Researcher: The target is a SWIM zinc finger family protein from Bacteria, and the binder is a nanobody.
Target sequence: MDLMTFIGKSSEANIGKAIREFSFRPPRVEIVEERENLVKAYVSTSEGGNFAVMLSEDTASCGCRDNFQKGEICKHILVLVFHLIKERNP
Starting design: QVQLVESGGGLVQAGASLRLSCAASGSISGILILSPGWYRQAPGKQRELVAAIGWLGGLTNYADSVKGRFTISRDRAKNMVYLQMNSLKPEDTAVYYCNFLYIEGGRMLDSWGQGTQVTVSS

The predicted pose of the binder on its target:
């Protein structure tokens, strides 16, 4: 799974929101399942909520409005992506 | 890796202003810059965050002690980060360090400058 692919599919606005959360307002990320081509997690940010996020090879989903209703790579997906990049190569 | 050079420090009187600059150099191609920032360290104290800015989106974060007096900004075209420091106080005396947090080659990394001295006399 190439985590940079999800960043490349994202809007500059959503990347900026994810940077704010990840860098300044530490999100809560709870990994529920992690396999070679699958990650399932719960993500909450400073705005609240506890969203189920899934990364599967080159697809991503989240229960938030930006993803579920608009199909965007939302800030919750991006926060999980940044978290995984940091954890895998400390 | 990204190399950083700070400039703009000096000795000033309380109430004065200074503008710090941080130049990022080296190959910036193929990296994703997340959040540059300024940190400071006074003698005998721990290094503390002063201000940070999201490279994309431009959202800022400030230490409470500098809110309303200091302004962080960046120029993405020139790979520059600035700290405008107004209404300086003796308590602001420290070595100021620039930091870039970034992703390169799938790894999250940070770089630090060597620092620039700011001294504020009463």
């Amino acid at each position: 799974m190439d985590l940079m692919t999800f960043i490349g599919k994202s809007s500059e606005a959503n990347i900026g929101k994810a940077i704010r959360e990840f860098s300044f307002r530490p999100p809560r990320v709870e990994i529920v399942e992690e396999r070679e081509n699958l990650v399932k997690a719960y993500v909450s940010t400073s705005e609240g909520g506890n969203f189920a996020v899934m990364l599967s090879e080159d697809t991503a989903s989240c229960g938030c409005r930006d993803n579920f209703q608009k199909g965007e790579i939302c800030k919750h997906i991006l926060v999980l992506v940044f978290h995984l990049i940091k954890e895998r190569n400390p | 890796q990204v190399q950083l050079v700070e400039s703009g420090g000096g000795l000033v009187q309380a109430g004065a202003s200074l503008r710090l600059s941080c130049a990022a150099s080296g190959s910036i191609s193929g990296i994703l810059i997340l959040s540059p920032g300024w940190y400071r360290q006074a003698p005998g104290k721990q290094r503390e965050l002063v201000a940070a800015i999201g490279w994309l989106g431009g959202l800022t974060n400030y230490a409470d002690s500098v809110k309303g007096r200091f302004t962080i900004s960046r120029d993405r075209a020139k790979n520059m980060v600035y700290l405008q420091m107004n209404s300086l106080k003796p308590e602001d005396t420290a070595v100021y360090y620039c930091n870039f947090l970034y992703i390169e080659g799938g790894r999250m990394l940070d770089s630090w400058g060597q620092g620039t001295q700011v001294t504020v006399s009463s």
Structures and binding changes alike come from a structure prediction model, not from laboratory measurement. The first candidate carries N61L, in CDR2. What does replacing a polar amide with a greasy side chain do?

Modeller: It is predicted to diminish binding, so the starting design stays the reference. N61 lies against the target's F24, and L61 still does. Around it, the binder's L49 gains contact with F24 and L59 gains contact with the target's G16, while M108 in CDR3 loses the target's K86. The edit adds grease without reaching any new target residue itself. One possible reason for the loss is the weakened contact at K86, but the contacts don't settle it.

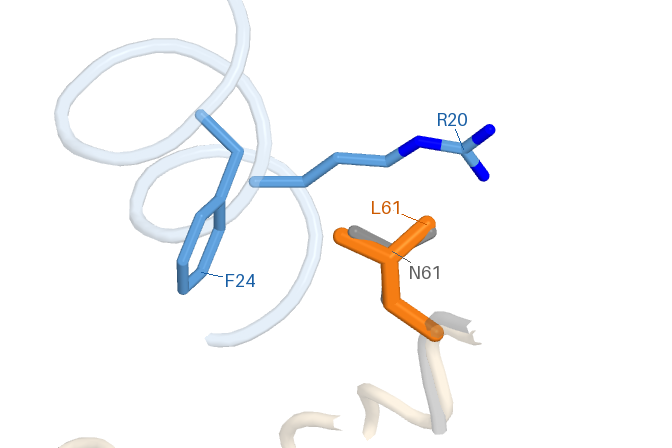
N61L near the target's R20 and F24, with the old side chain in gray, the new one in orange and the target's residues in blue; the old binder is laid onto the new pose. The close-ups each come from a single predicted structure, whose polar contacts are dashed; a bond that most other predictions lack is treated as absent in the text.

Researcher: The next candidate has L32F, in CDR1. Both side chains are hydrophobic, but phenylalanine is larger and aromatic. Does that matter here?

Modeller: A great deal: the edit is strongly favored by the calculation, and F32 is carried forward in the new reference. L32 touches only I7 of the target. F32 still meets I7 and also reaches M4 and F82, while its neighbor L34 picks up F22. All of these target residues are hydrophobic, so the likely reason is that a larger ring buries more greasy surface than leucine can.

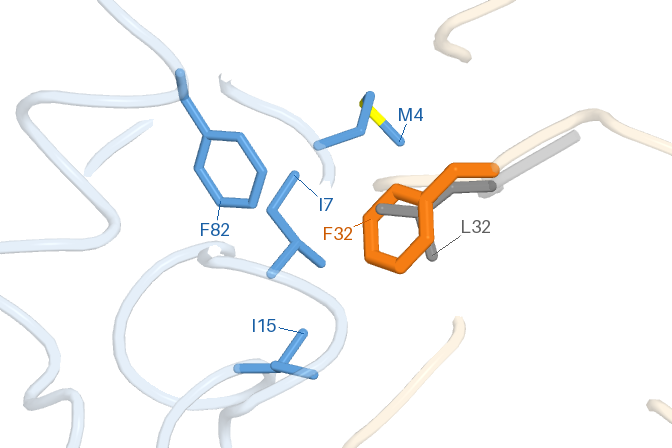
L32F beside the target's M4, I7, I15 and F82.

Researcher: Now a small edit in CDR2, G54A, which adds a single methyl group. What happens to the prediction?

Modeller: Predicted binding is essentially unchanged, and the reference keeps G54. The glycine only grazes the target's I19 and F24. A54 makes a fuller contact with I19, and the binder's L59 gains contact with the target's K17. A methyl group is small, so its extra contact is probably worth little by itself.

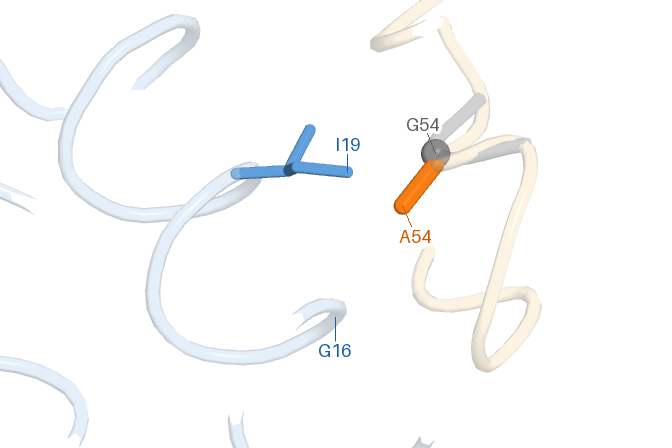
G54A beside the target's G16 and I19.

Researcher: The neighboring position is next, with I53F. It swaps one hydrophobic side chain for a bulkier, aromatic one, as L32F does. How does this candidate fare?

Modeller: The edit is computed to be highly unfavorable, so I53 stays. In the reference, I53 makes only a light contact with the target's F24. With F53, the model doesn't settle on a trustworthy arrangement of the complex, so there are no new contacts to read. The ring may be too bulky for this spot, but that is a guess from size alone.

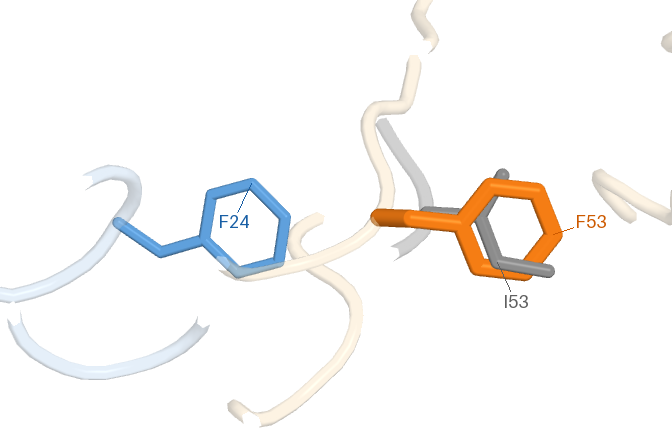
I53F near the target's F24, with the variant laid onto the earlier design's pose.

Researcher: Back in CDR1, S35G removes a small hydroxyl-bearing side chain. Is it missed?

Modeller: The calculation strongly disfavors the edit, and S35 stays in the reference. S35 hydrogen-bonds to the target's S23 and lies against F24. G35 has no side chain to do either, and merely brushes I19. The whole pose shifts: F32 loses F82, L34 loses F22 and A52 loses F24. In partial exchange, the binder's Y39 reaches F24, and the backbones of L56 and G58 hydrogen-bond to the target's E12. Losing the polar side chain at S23 probably contributes, though the shift makes its share hard to judge.

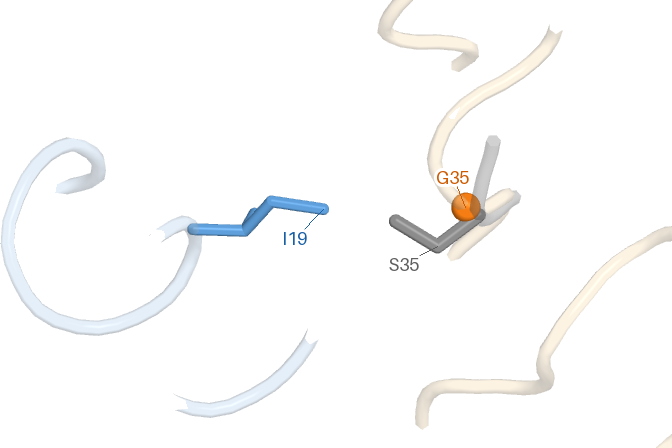
S35G near the target's I19, with the old binder laid onto the new pose.

Researcher: The next candidate changes CDR3 with G106L, putting a large hydrophobic side chain where there was none. What does the model make of it?

Modeller: It is predicted to diminish binding severely, and G106 remains. The glycine has only a slight contact with the target's I85. No dependable pose comes back for the leucine version, so its contacts can't explain the result. Glycine allows backbone shapes that other residues resist, which may matter in this loop, but nothing here shows that directly.

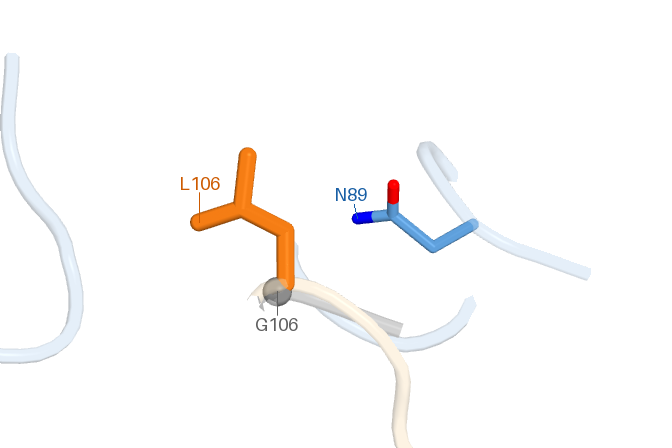
G106L near the target's N89.

Researcher: L59F returns to CDR2, again trading leucine for a larger aromatic ring. Does the added reach help at this position?

Modeller: No, the edit is disfavored by the calculation, and L59 stays. L59 lies against the target's R20. F59 keeps R20 and adds G16, I19 and F24, and the binder's L49 also gains F24. Yet S35 loses both its hydrogen bond to S23 and its contact with F24, and L34 loses F22. The bulky ring seems to win its own contacts at its neighbors' expense.

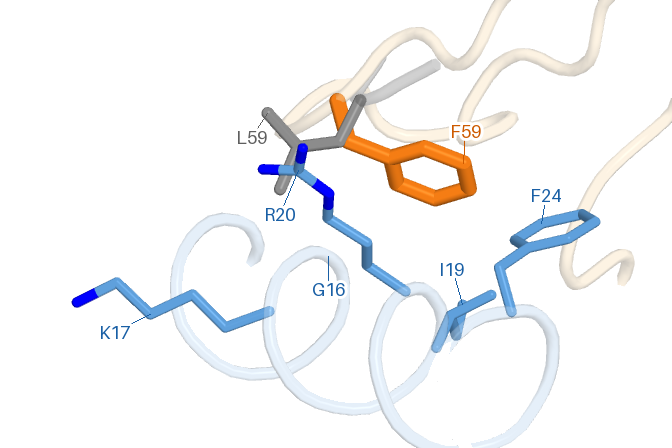
L59F among the target's G16, K17, I19, R20 and F24.

Researcher: At the same position, L59D goes the other way: smaller, and negatively charged. What is the outcome?

Modeller: This one is predicted to boost binding, a plain gain, and D59 joins F32 in the new reference. Where L59 only lies against R20, D59 keeps that contact and adds a salt bridge to it. F32 gives up M4 in this pose, which evidently doesn't cancel the benefit. The simplest reading is charge: an acid suits the target's positively charged arginine better than a greasy side chain does.

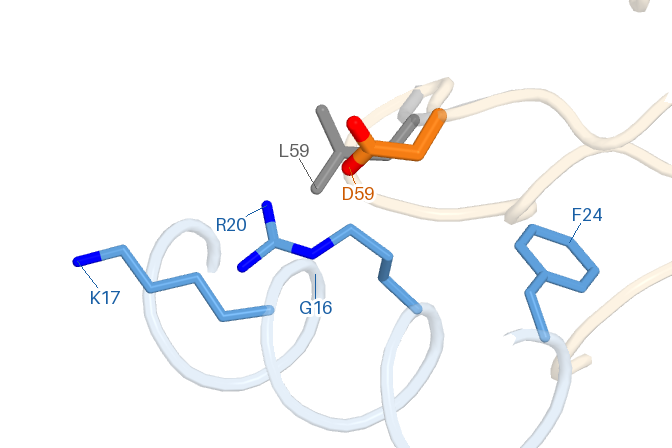
L59D beside the target's G16, K17, R20 and F24.

Researcher: With D59 in place, G106L is tried again in CDR3. Does the new background change the answer?

Modeller: It doesn't: the edit is again computed to be highly unfavorable, and G106 stays. In this reference, the glycine's backbone hydrogen-bonds to the target's N89. With L106, the model once more fails to commit to a pose, so it can't be said whether that bond survives. The added bulk may disturb the loop, but the contacts neither confirm nor exclude it.

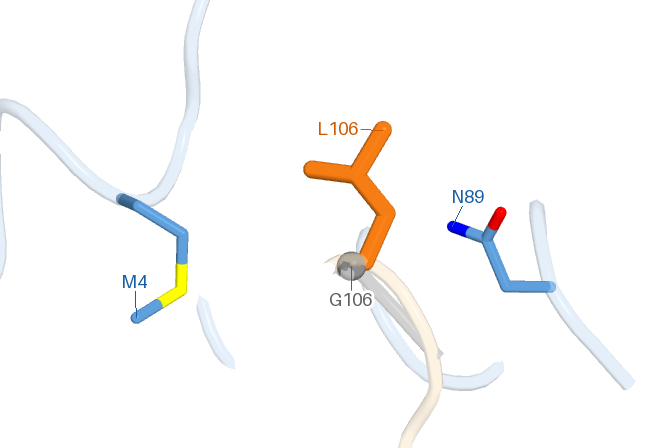
G106L near the target's M4 and N89.

Researcher: G57A is another glycine-to-alanine edit in CDR2, three positions along from G54. Is it as harmless as G54A?

Modeller: Far from it. The candidate is predicted to bind much more weakly, and G57 stays. The glycine lightly touches the target's G16, whereas A57 lightly touches E12 and A13. Elsewhere, L34 gains I19 and F32 loses I15. Those are modest exchanges, and they don't account for so large a drop. Glycine's special backbone freedom could be involved, but that remains a supposition.

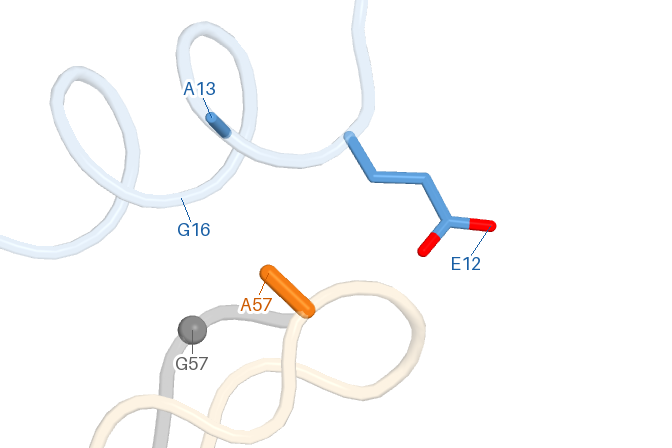
G57A near the target's E12, A13 and G16.

Researcher: M108D puts an acid into CDR3 in place of a long, greasy methionine. The target has a lysine nearby, K86. Could the charge pay off here as well?

Modeller: The prediction says not: binding is diminished sharply, and M108 stays. The methionine touches K86, but also F22, F82 and I85, which are all hydrophobic. D108 yields no reliable pose, so whether it ever meets the lysine is unknown. A plausible reason is that a charged side chain is a poor substitute for a greasy one among so many hydrophobic neighbors.

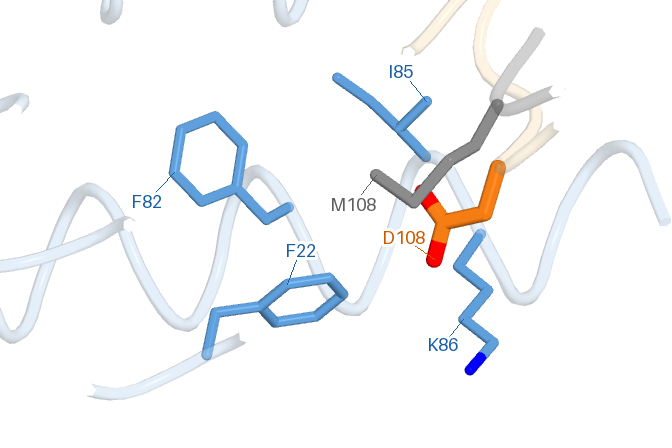
M108D near the target's F22, F82, I85 and K86, with the variant laid onto the earlier design's pose.

Researcher: The next candidate combines three edits, S35T/G54A/L56H. The first is in CDR1 and the other two are in CDR2. How does the set do?

Modeller: The combination is favored by the calculation, a plain improvement, and all three edits enter the new reference alongside F32 and D59. T35 keeps the hydrogen bond to the target's S23 and the contact with F24, and its extra methyl group also touches S23. A54 lies against I19, where G54 only grazed I19 and F24. L56 touches E12 and I15. H56 keeps both, adds I19 and hydrogen-bonds to E12. Beyond the edited positions, L34 gains I19 and the backbone of M108 hydrogen-bonds to N89. The added polar and hydrophobic contacts probably help together, but the credit can't be divided among the three. G54A alone made no difference in an earlier reference.

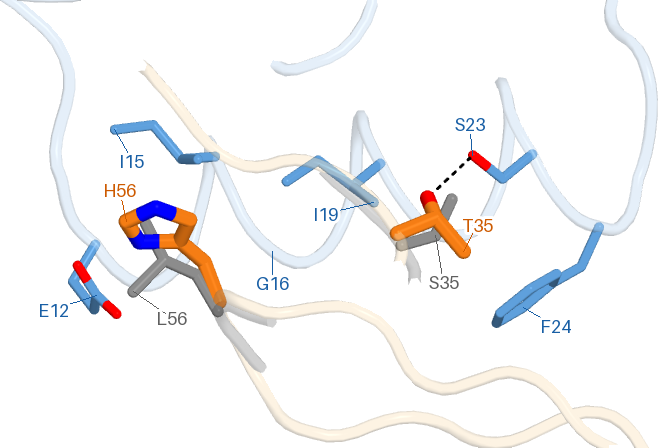
L56H and S35T among the target's E12, I15, G16, I19, S23 and F24.

Researcher: On this reference, G106L comes up a third time. Is the leucine still a problem?

Modeller: This time it is neutral: predicted binding is about the same, so the reference keeps G106. The glycine just touches I85. L106 now has a readable pose, in which it contacts the target's M4 and I85 and its backbone hydrogen-bonds to N89. The backbone bond from M108 to N89 disappears. One gain roughly offsetting one loss would fit the flat result. Why the leucine is tolerated only in this background isn't evident from the contacts.

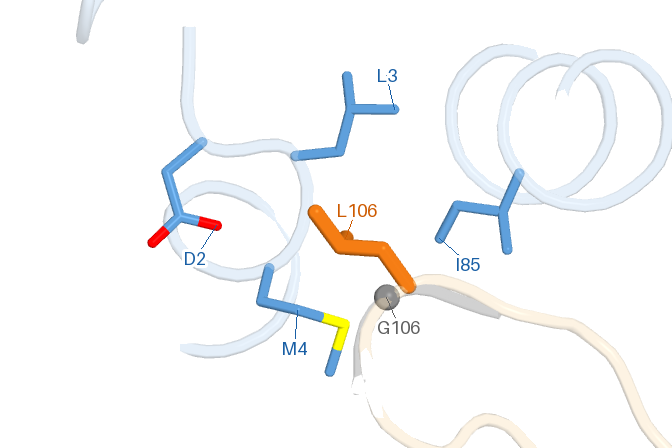
G106L near the target's D2, L3, M4 and I85.

Researcher: Also in CDR3, I103Q replaces a hydrophobic side chain with a polar one of roughly similar length. What does that do?

Modeller: The edit is heavily disfavored by the calculation, and I103 stays. The isoleucine touches the target's M4, F82 and I85. Q103 still reaches M4 and I85 but loses F82. The surroundings are greasy, so a polar amide probably pays a cost for being buried there, even where it keeps its contacts.

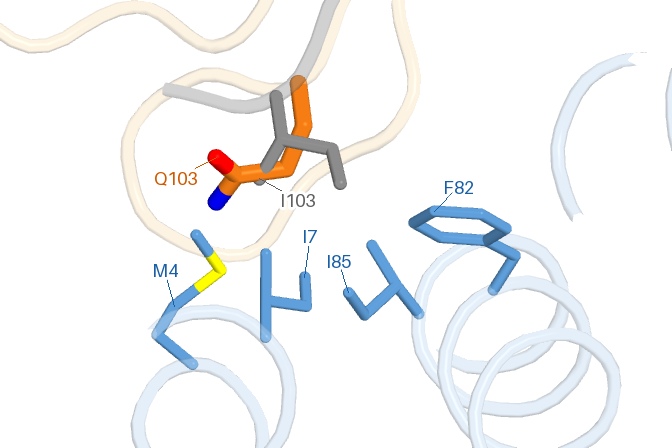
I103Q near the target's M4, I7, F82 and I85.

Researcher: F32S tests the CDR1 phenylalanine by cutting it down to a small, polar serine. How much is lost?

Modeller: A lot: the candidate is predicted to bind far more weakly, and F32 stays. In this reference, the ring touches I7, I15, I19 and F82 of the target. S32 has only a faint contact with M4, and the binder's L34 also loses F22. Serine is too small and too polar to fill the space of an aromatic ring, which fits the size of the drop.

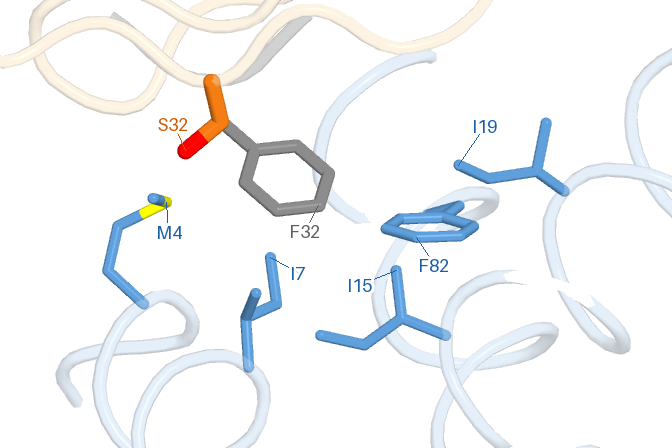
F32S near the target's M4, I7, I15, I19 and F82.

Researcher: H56Y, in CDR2, exchanges one of the newer residues for another ring that also has a polar group. Does the choice between them matter?

Modeller: Hardly, as far as the model can tell. Predicted binding is level with the reference, which keeps H56. Both side chains touch the target's E12, I15 and I19. Y56 loses the hydrogen bond to E12, and M108 loses its backbone bond to N89, yet the prediction doesn't suffer. The shared contacts of the two rings may be what counts most here.

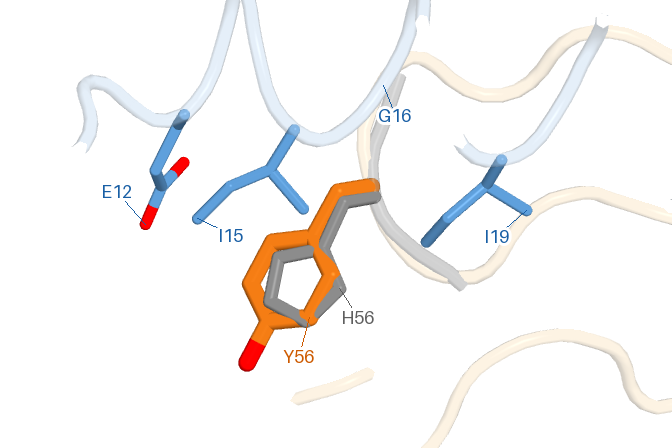
H56Y near the target's E12, I15, G16 and I19.

Researcher: Another triple candidate follows, T35N/T60F/R107H, with one edit in each CDR. What comes of it?

Modeller: Together the three are computed to be unfavorable, a plain loss, and none is kept. N35 retains the hydrogen bond to the target's S23 and the contact with F24, but no longer lies against S23. At position 60, both the threonine and the phenylalanine touch F24 only lightly. R107 hydrogen-bonds to N89 and lies against it, whereas H107 gives up N89 for P90. The lost hydrogen bond is a reasonable suspect, but no single edit can be blamed.

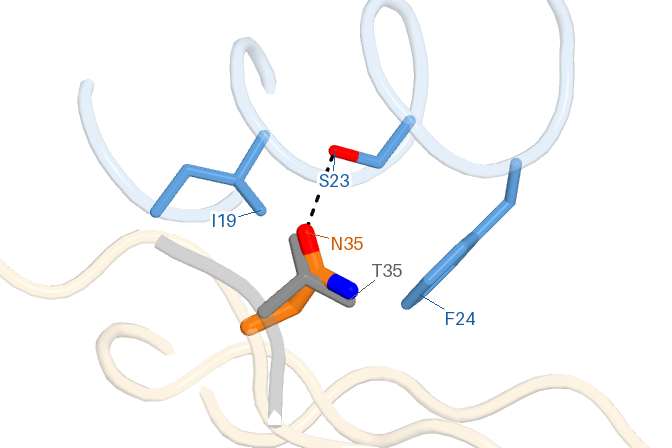
T35N near the target's I19, S23 and F24.

Researcher: The last candidate is I31V, a slight trimming of a hydrophobic side chain in CDR1. Does it register?

Modeller: It makes no real difference to predicted binding, and I31 stays. Neither the isoleucine nor the valine has a steady contact with the target, which fits the flat result. The M108 backbone bond to N89 is lost here too, again without a predicted penalty.

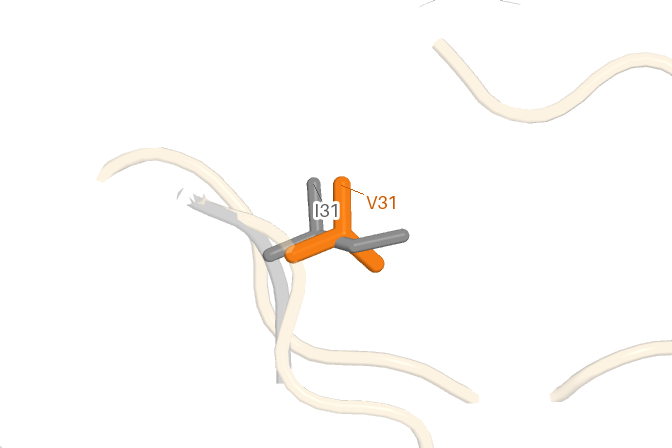
I31V, with no target residue close enough to be drawn.

Researcher: Which design stands at the end?

Modeller: The candidate with S35T/G54A/L56H, built on L32F and L59D, is the overall best. It is predicted to bind far better than the starting design, and its modelled interface is confident.
Final design: QVQLVESGGGLVQAGASLRLSCAASGSISGIFILTPGWYRQAPGKQRELVAAIAWHGGDTNYADSVKGRFTISRDRAKNMVYLQMNSLKPEDTAVYYCNFLYIEGGRMLDSWGQGTQVTVSS

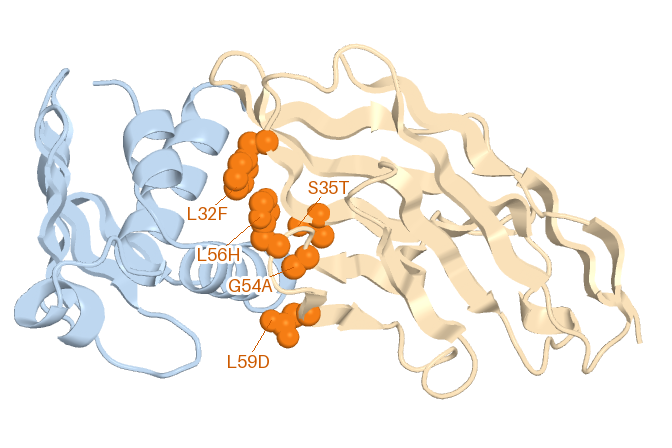
The whole final complex, with the target in pale blue, the binder in pale orange and the side chains that differ from the start as orange spheres.

Researcher: What does this target want from a binder, then?

Modeller: First, the predictions favor hydrophobic side chains against the target's greasy surface, formed by M4, I7, I15, I19, F22, F82 and I85. Position 32 wants a large aromatic: phenylalanine beats leucine by a wide margin, and serine fails. Positions 103 and 108 should stay hydrophobic, since glutamine at one and aspartate at the other are both strongly disfavored. L34 sits on the same surface, but no edit tests it.

Second, they favor polar groups matched to particular partners. An acid at 59 suits the target's R20, where leucine is weaker and phenylalanine weaker still. Position 35 wants a small side chain with a hydroxyl to meet S23. Serine and threonine both serve, glycine does badly, and asparagine appears only in a losing combination. At 56, histidine and tyrosine are predicted to be equivalent, so the hydrogen bond to E12 looks dispensable. R76 also forms a salt bridge with E12, and R107 bonds to N89, but neither has been tested alone.

Finally, extra bulk or grease is no safe bet. It is disfavored at 53, 59 and 61, and at 106 it is tolerated only in the latest reference. G57 is best left alone, while alanine at 54 is harmless by itself.